User: What surface does this nanobody cover on its target, the DUF7738 domain-containing protein from Herbaspirillum?

Target sequence: MQEHIITSYVGVGPLKFGMTRDEVHQILGEPLSVDKSWCSEELTEYWSENGLQLTYSETDERLLEISLYPNLQNVQLNGLKLFEVPGRYAFKVLHDWDDAPLAIAGATIFLKLGLAAGGFLHDDDDDKAIAVFAKGRWDDFA

Starting nanobody: QVQLVETGGGLVQPGGSLRLSCTASGFRLGPNKVTWYRQAPGKQRELVAVISPLGLYTNYTDSVRGRFTISRDNTKNMVYLQMNSLKPEDTAVYYCNVFPYDSWGQGTQVTVSS

Computed backbone of the complex, before any changes:
């Protein structure tokens, strides 16, 4: 998978929220690593040297969250290449698109965009992270 | 090679507090889930607390819930374990670990005794 186009509350490229692990594996092949979130029991699978991380619901193992890191190419939302422009510029554009984000635990949750962003205001580009989430997953932080 | 460093351990009286720190050399913790484990003498290593890469999700083993708090500061490349209301049964060597890397530091000793 060489394109990572975010569609808010739908998914990233061919990956859609609500997919089963089997459906994801048909698209991506087998994951490099699998980690069961011990306390929540939300399973996380890893591809692309941990740059692509998929988290599934505890009860029925349906895709809830897609996390994206800077070693991925062509990660974009609405034509903004999130990891290929200066972090402060990307963050400003996200804030222009959602002017009332929530700051929680060092991350910024853009509920209008269906994603959380961290590390974009840091000097080190490797600190950047994006978590794209299904509708309802993080609404309670509001 | 991931190299983890745990600090902040020590000797403390029951009811006291300690703050443990975890960092990595030449490696950013940001995209990684970080877990604190502990191992008491003669016992198996056990999970203590976990934090997700953005810090939005945390959890704890039942015996420390409400007393310990895991947090992270990705700008400082640090993960912390704030330990309050310490008990003798919390005496152990504490380790941080980064999934999916199977690398362990030396740990930091926490001793709770009167």
């Amino acid at each position: 998978m060489q394109e990572h186009i975010i569609t808010s509350y739908v998914g990233v490229g061919p990956l859609k929220f609500g997919m089963t692990r089997d459906e994801v594996h048909q698209i991506l092949g087998e994951p490099l690593s699998v980690d069961k979130s011990w306390c929540s029991e939300e399973l996380t699978e890893y591809w692309s040297e941990n740059g692509l991380q998929l988290t599934y619901s505890e009860t029925d193992e349906r895709l809830l969250e897609i996390s994206l890191y800077p070693n991925l190419q062509n990660v974009q939302l609405n034509g903004l290449k999130l990891f290929e422009v200066p972090g402060r510029y990307a963050f400003k554009v996200l804030h222009d698109w959602d002017d009332a984000p929530l700051a929680i635990a060092g991350a910024t949750i853009f509920l209008k965009l269906g994603l959380a962003a961290g590390g974009f205001l840091h000097d080190d580009d490797d600190d950047k992270a994006i978590a794209v989430f299904a509708k309802g997953r993080w609404d309670d932080f509001a | 090679q991931v190299q983890l460093v745990e600090t902040g351990g020590g000797l403390v009286q029951p009811g006291g507090s300690l703050r443990l720190s975890c960092t990595a050399s030449g490696f950013r913790l940001g995209p990684n889930k970080v877990t604190w484990y502990r191992q008491a003498p003669g016992k198996q290593r056990e999970l203590v607390a976990v934090i997700s890469p953005l810090g939005l999700y945390t959890n704890y083993t039942d015996s420390v819930r409400g007393r310990f708090t895991i947090s992270r500061d990705n700008t400082k490349n640090m993960v912390y374990l704030q330990m309050n209301s310490l008990k003798p049964e919390d005496t152990a060597v504490y380790y941080c670990n980064v999934f999916p890397y199977d690398s362990w530091g030396q740990g930091t000793q926490v001793t709770v005794s009167s």

Model: It covers a nonpolar patch around the target's Ile104, Ile109, Ala116 and Trp138, the neighbouring Tyr69 and Trp38, and acidic residues including Asp35, Asp124 and Asp127. Numbering is sequential along each chain, without an antibody scheme. All structures and binding effects here are computed and would need testing by experiment.

User: Say whether serine in place of the binder's Tyr57 raises predicted binding.

Model: It does, and this variant becomes the best design so far. In CDR2, the tyrosine only grazes the target's Cys39 and Ser40, and the serine only grazes its Trp138. The binder's Pro100 also loses contact with the target's Asn50. These contacts don't explain the gain.

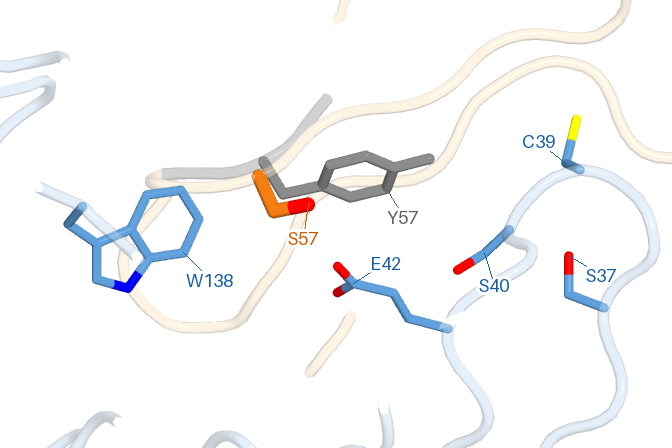
Serine in place of Tyr57 near the target's Cys39, Ser40 and Trp138, with the old side chain gray, the new one orange and target residues blue. The close-ups each come from a single predicted structure, whose polar contacts are dashed; the text goes by what most predictions agree on, which may be fewer bonds.

User: Is the interaction likely to be reinforced by histidine in place of Asn32 together with arginine in place of Tyr101?

Model: Yes, likely greatly reinforced, and both are carried forward. Neither old residue has a steady target contact. Now His32 in CDR1 hydrogen-bonds to the target's Glu49, Arg101 in CDR3 forms a salt bridge with it, and both lie against it. The binder's Pro31 also meets the target's Asn50. Giving the carboxylate two partners plausibly helps, though their contributions can't be separated.

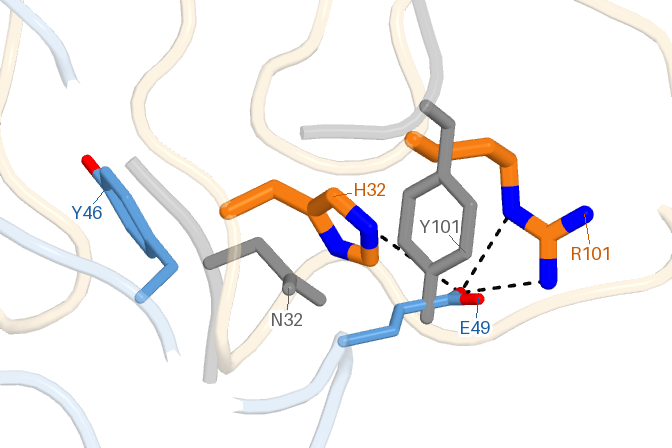
Histidine in place of Asn32 and arginine in place of Tyr101, with the target's Tyr46 and Glu49.

User: Indicate whether lysine in place of Phe27 raises, lowers or preserves binding.

Model: It is predicted to lower it sharply. This CDR1 phenylalanine just brushes the target's Glu49, and lysine makes no lasting contact. The binder's Pro31 trades the target's Asn50 and Gln53 for new contacts with Tyr69, Asp127 and Ala129, while the binder's His32 loses its hydrogen bond to Glu49. The ring may help hold the loop in shape.

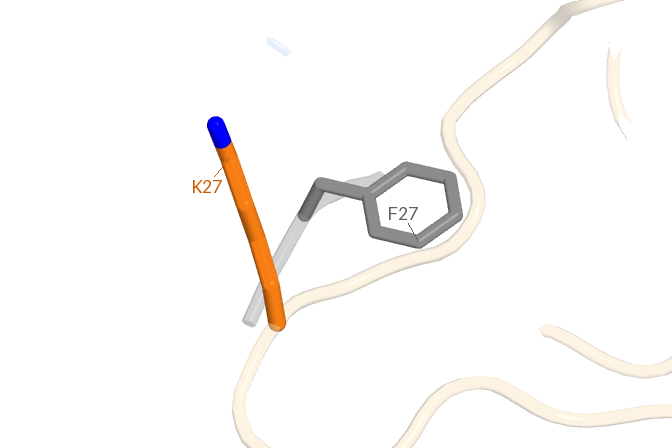
Lysine in place of Phe27, with the old binder laid onto the new pose and no target residue near enough to draw.

User: True or false: leucine in place of Pro31 would cost the binder some of its binding.

Model: True, much of the predicted binding is lost. Proline nestles against the target's Glu49, Asn50 and Tyr69, and its backbone hydrogen-bonds to Gln53. Leucine keeps only Tyr69, and the pose shifts. Contacts form with the target's Glu41 and Ser37, but the binder's His32 leaves Glu49 and its Arg28 loses the salt bridge to the target's Asp124. Proline's rigid ring probably positions CDR1.

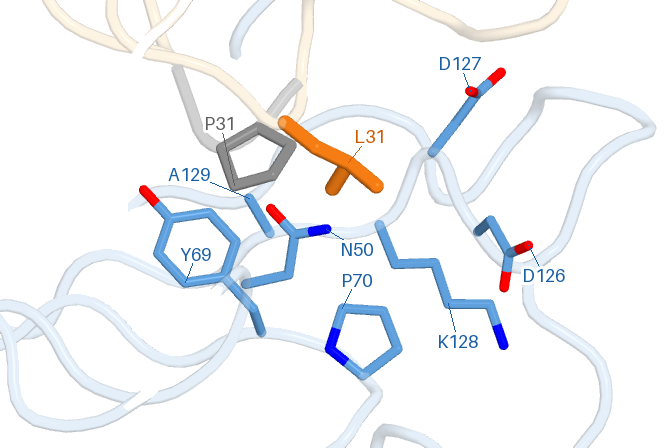
Leucine in place of Pro31, with target residues including Asn50, Tyr69 and Asp127.

User: True or false: with tyrosine in place of Leu56, the binder no longer binds as well as the best design so far.

Model: True, it is predicted to bind less well. This CDR2 leucine sits among the target's Ile104, Ile109, Trp138 and Phe141. Tyrosine adds a hydrogen bond to the target's Glu65 but gives up Ile109. A flat ring with a polar tip seems to fit this greasy patch less snugly.

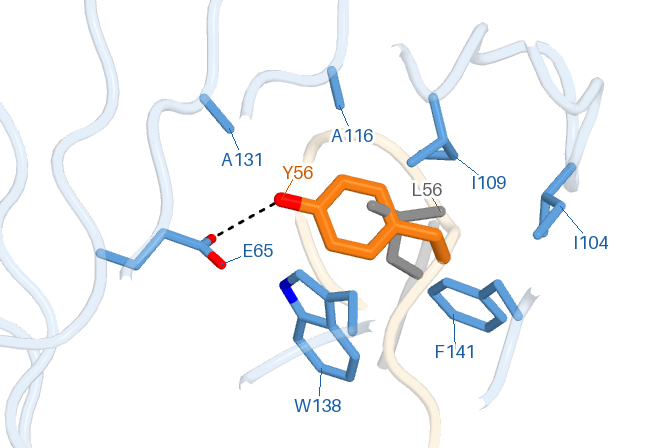
Tyrosine in place of Leu56, with target residues including Glu65, Ile104, Ile109, Trp138 and Phe141.

User: Say whether tyrosine in place of Phe27 raises binding.

Model: It doesn't; it lowers predicted binding. The light touch on the target's Glu49 goes, as do the binder's His32 hydrogen bond to Glu49 and its Pro31 contact with the target's Asn50. Even one added hydroxyl appears to disturb CDR1.

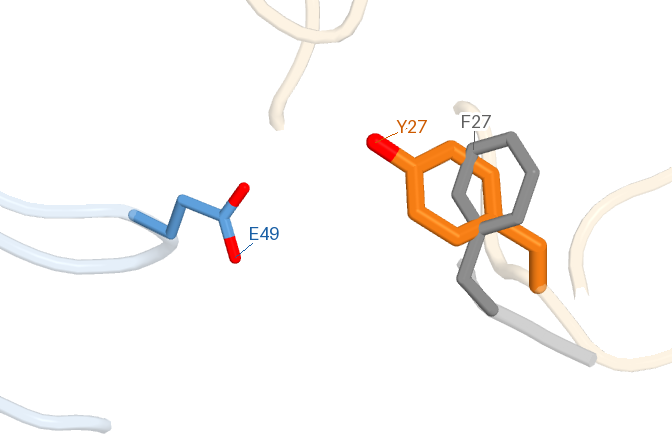
Tyrosine in place of Phe27, with the target's Glu49.

User: Is the interaction likely to be reinforced by glycine in place of Phe27?

Model: No, likely undermined. Glycine has no steady target contact, and the pose shifts. The binder's Pro31 swaps partners as it does with lysine, and its His32 again loses the hydrogen bond to the target's Glu49. All three replacements break that bond, suggesting that Phe27 matters by supporting its neighbours.

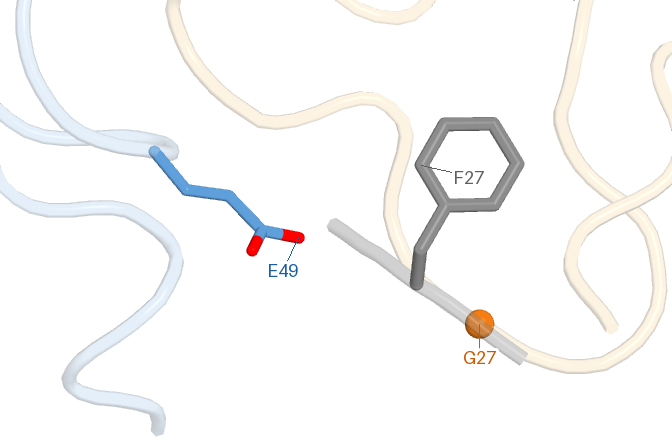
Glycine in place of Phe27, with the target's Glu49.

User: Indicate whether valine in place of Leu56 raises, lowers or preserves binding.

Model: It lowers it, in the prediction. Valine keeps the target's Ile104 and Trp138 but, being shorter, misses Ile109 and Phe141. Both valine and tyrosine lose Ile109, so leucine's particular reach and shape seem to matter.

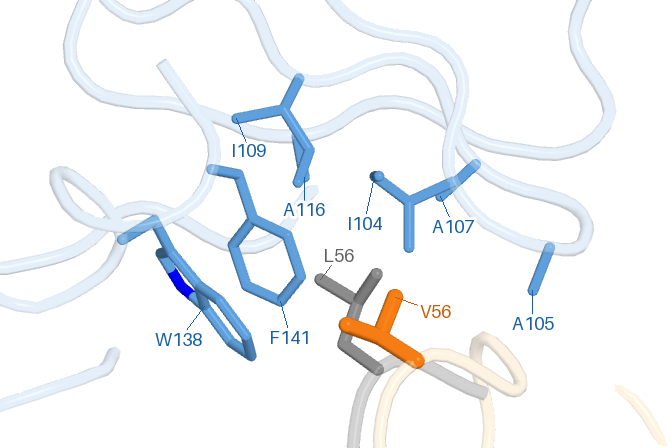
Valine in place of Leu56, with target residues including Ile104, Ile109, Trp138 and Phe141.

User: True or false: threonine in place of Leu54 would cost the binder some of its binding.

Model: True, and the predicted loss is large. This CDR2 leucine covers the target's Ala107, Ala116 and Ala129, whereas threonine merely skims Ala105, Ala107 and Ala131. Alanines leave a shallow nonpolar surface, which a short, partly polar side chain probably cannot fill.

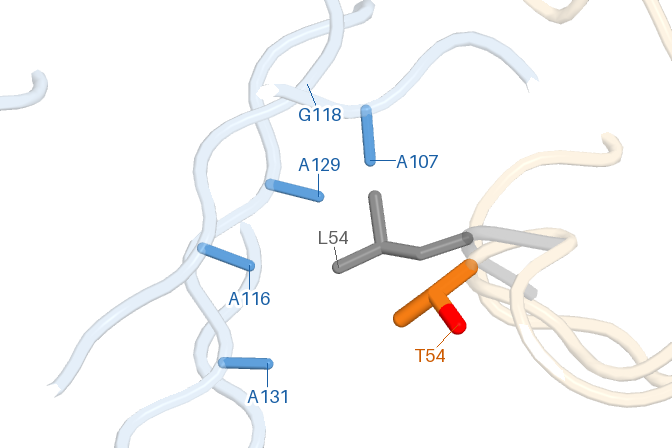
Threonine in place of Leu54, with target residues including Ala107, Ala116, Ala129 and Ala131.

User: True or false: with isoleucine in place of Gly30, the binder no longer binds as well as the best design so far.

Model: False; it is predicted to bind better, and Ile30 is kept. Glycine hardly reaches the target's Tyr69, while isoleucine extends from CDR1 onto its Asp127 and Ala129. The binder's Leu54 gives up the target's Ala107 and Ala129, but the newly buried side chain apparently more than compensates.

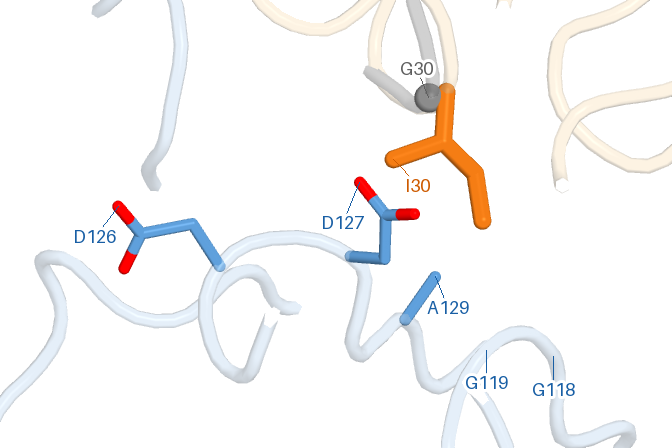
Isoleucine in place of Gly30, with target residues including Gly118, Asp127 and Ala129.

User: Say whether alanine in place of Val34 raises binding.

Model: It doesn't; predicted binding is about flat, so the binder keeps Val34. Neither side chain at this CDR1 position makes steady contact with the target, which may be why trimming it matters little.

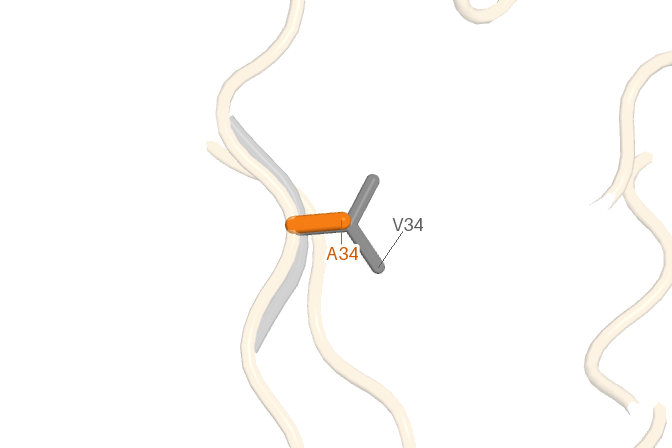
Alanine in place of Val34, with no target residue near enough to draw.

User: Is the interaction likely to be reinforced by phenylalanine in place of Val50 along with lysine in place of Phe99?

Model: Yes, likely reinforced, and this variant becomes the best design so far. In CDR2, valine touches the target's Cys39, whereas phenylalanine lies against its Trp38 and Glu41. In CDR3, Phe99 covers the target's Ser33, Val34, Asp35 and Tyr46, while lysine keeps only Asp35, without a salt bridge. The binder's Lys33 gains a salt bridge to Glu41, and its framework Leu47 reaches the target's Ser37. Aromatic packing and positive charge near acids could both help, but neither substitution is tested alone.

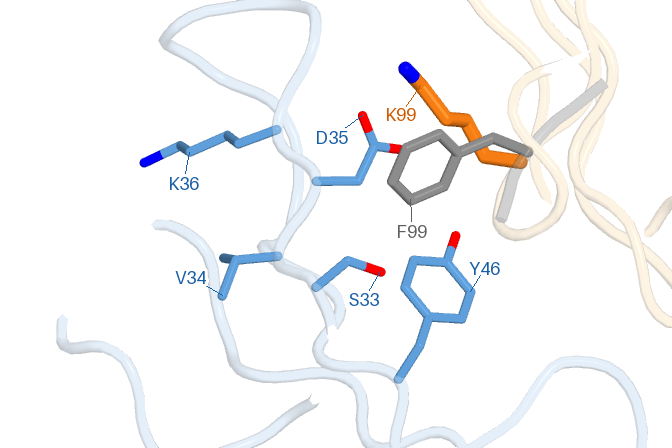
Lysine in place of Phe99, with target residues including Ser33, Asp35 and Tyr46.

User: Indicate whether arginine in place of Lys33, with histidine in place of Ser57, raises, lowers or preserves binding.

Model: The pair is predicted to lower it greatly. Lys33 in CDR1 bridges the target's Asp35 and Glu41 and hydrogen-bonds to its Ser37. Arginine keeps the charge but bonds to the target's Thr44 and Tyr46 instead. Histidine loses serine's faint contact with the target's Arg137 and Trp138. The binder's Leu47, Phe50 and Leu56 also lose the target's Ser37, Glu41 and Phe141, respectively. The missing salt bridges are a plausible cause, though histidine may contribute.

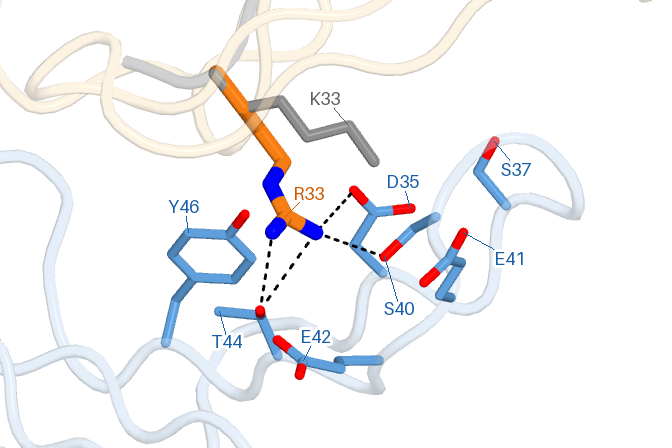
Arginine in place of Lys33, with target residues including Asp35, Glu41, Thr44 and Tyr46.

User: True or false: leucine in place of Pro53 would cost the binder some of its binding.

Model: True, predicted binding falls steeply. In the best design so far, this CDR2 proline only brushes the target's Gln53 and Tyr69. Leucine presses on Tyr69, but the binder's Lys33 hydrogen bond and Leu47 contact with the target's Ser37 disappear, and its Leu56 leaves the target's Phe141. One closer contact seems to unsettle others.

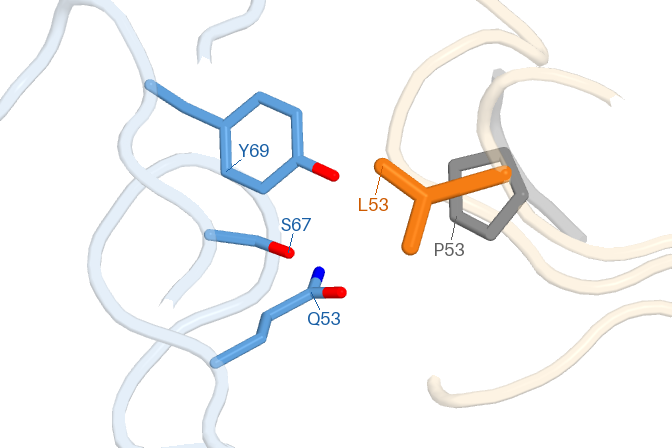
Leucine in place of Pro53, with the target's Gln53, Ser67 and Tyr69.

User: True or false: with valine in place of Pro53, the binder no longer binds as well as the best design so far.

Model: True, it is predicted to bind far less well. Valine also rests on the target's Tyr69, and the binder's Pro31 and Leu54 regain the target's Asn50 and Ala107. However, the binder's Lys33 trades the target's Ser37 and Glu41 for Thr44, and its Arg28 packs less closely with the target's Asp124. Both replacements disturb other contacts, so proline probably sets the loop's shape.

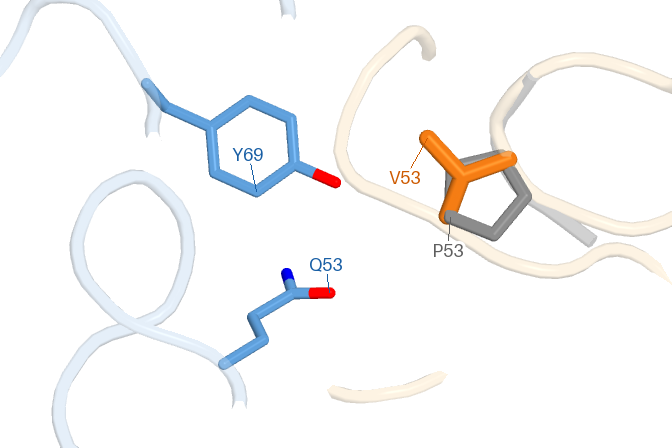
Valine in place of Pro53, with the target's Gln53 and Tyr69.

User: Say whether tyrosine in place of Phe27, combined with serine in place of Arg101, raises binding.

Model: It doesn't; it lowers predicted binding. Tyrosine now hydrogen-bonds to the target's Glu49, which phenylalanine only brushes, and the binder's Thr75 hydrogen-bonds to the target's His122. But serine gives up arginine's salt bridge and packing with Glu49, and the binder's His32 loses its hydrogen bond there. Tyrosine alone is unfavorable in the earlier variant, so serine's share is uncertain.

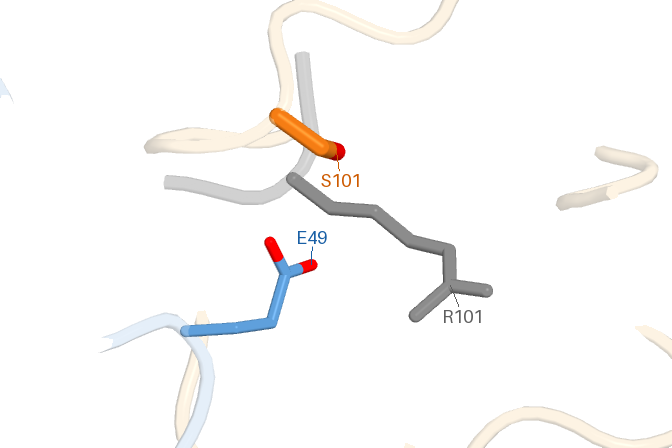
Serine in place of Arg101, with the target's Glu49.

User: Which design is best overall?

Model: The one carrying Ile30, His32, Phe50, Ser57, Lys99 and Arg101. It is predicted to bind far better than the starting nanobody, with a confidently modelled interface.

Final sequence: QVQLVETGGGLVQPGGSLRLSCTASGFRLIPHKVTWYRQAPGKQRELVAFISPLGLSTNYTDSVRGRFTISRDNTKNMVYLQMNSLKPEDTAVYYCNVKPRDSWGQGTQVTVSS

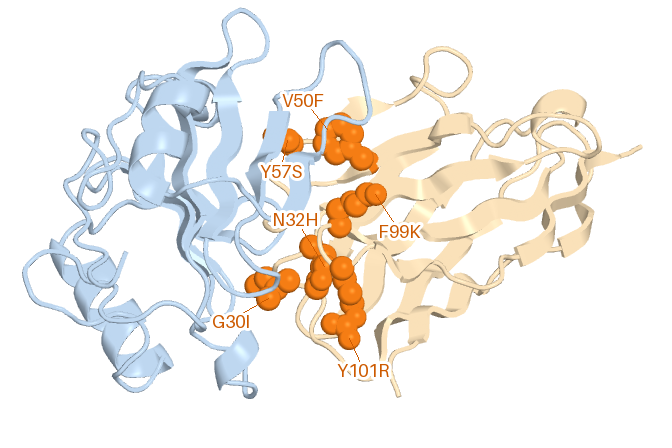
The final complex, with the target pale blue, the binder pale orange and side chains that differ from the start as orange spheres.

User: What does this target want from a binder?

Model: The predictions favor positive or hydrogen-bonding partners for its acids: the binder's His32 and Arg101 at the target's Glu49, Lys33 at Asp35 and Glu41, and Arg28 at Asp124 and Asp127, though Arg28 is never varied.

They also favor well-fitted nonpolar side chains: the binder's Leu56 in the target's Ile104, Ile109, Trp138 and Phe141 patch, Leu54 on Ala116, and Ile30 over Gly118, Asp127 and Ala129. Phe50 on the target's Trp38 and Lys99 beside its Asp35 are supported only as a pair.

In the binder, they favor keeping Phe27, Pro31 and Pro53, which appear to shape the loops, and serine over tyrosine at 57. They argue against shortening either CDR2 leucine, putting tyrosine at 56, or gaining a local contact at the expense of the bonds to the target's acidic residues.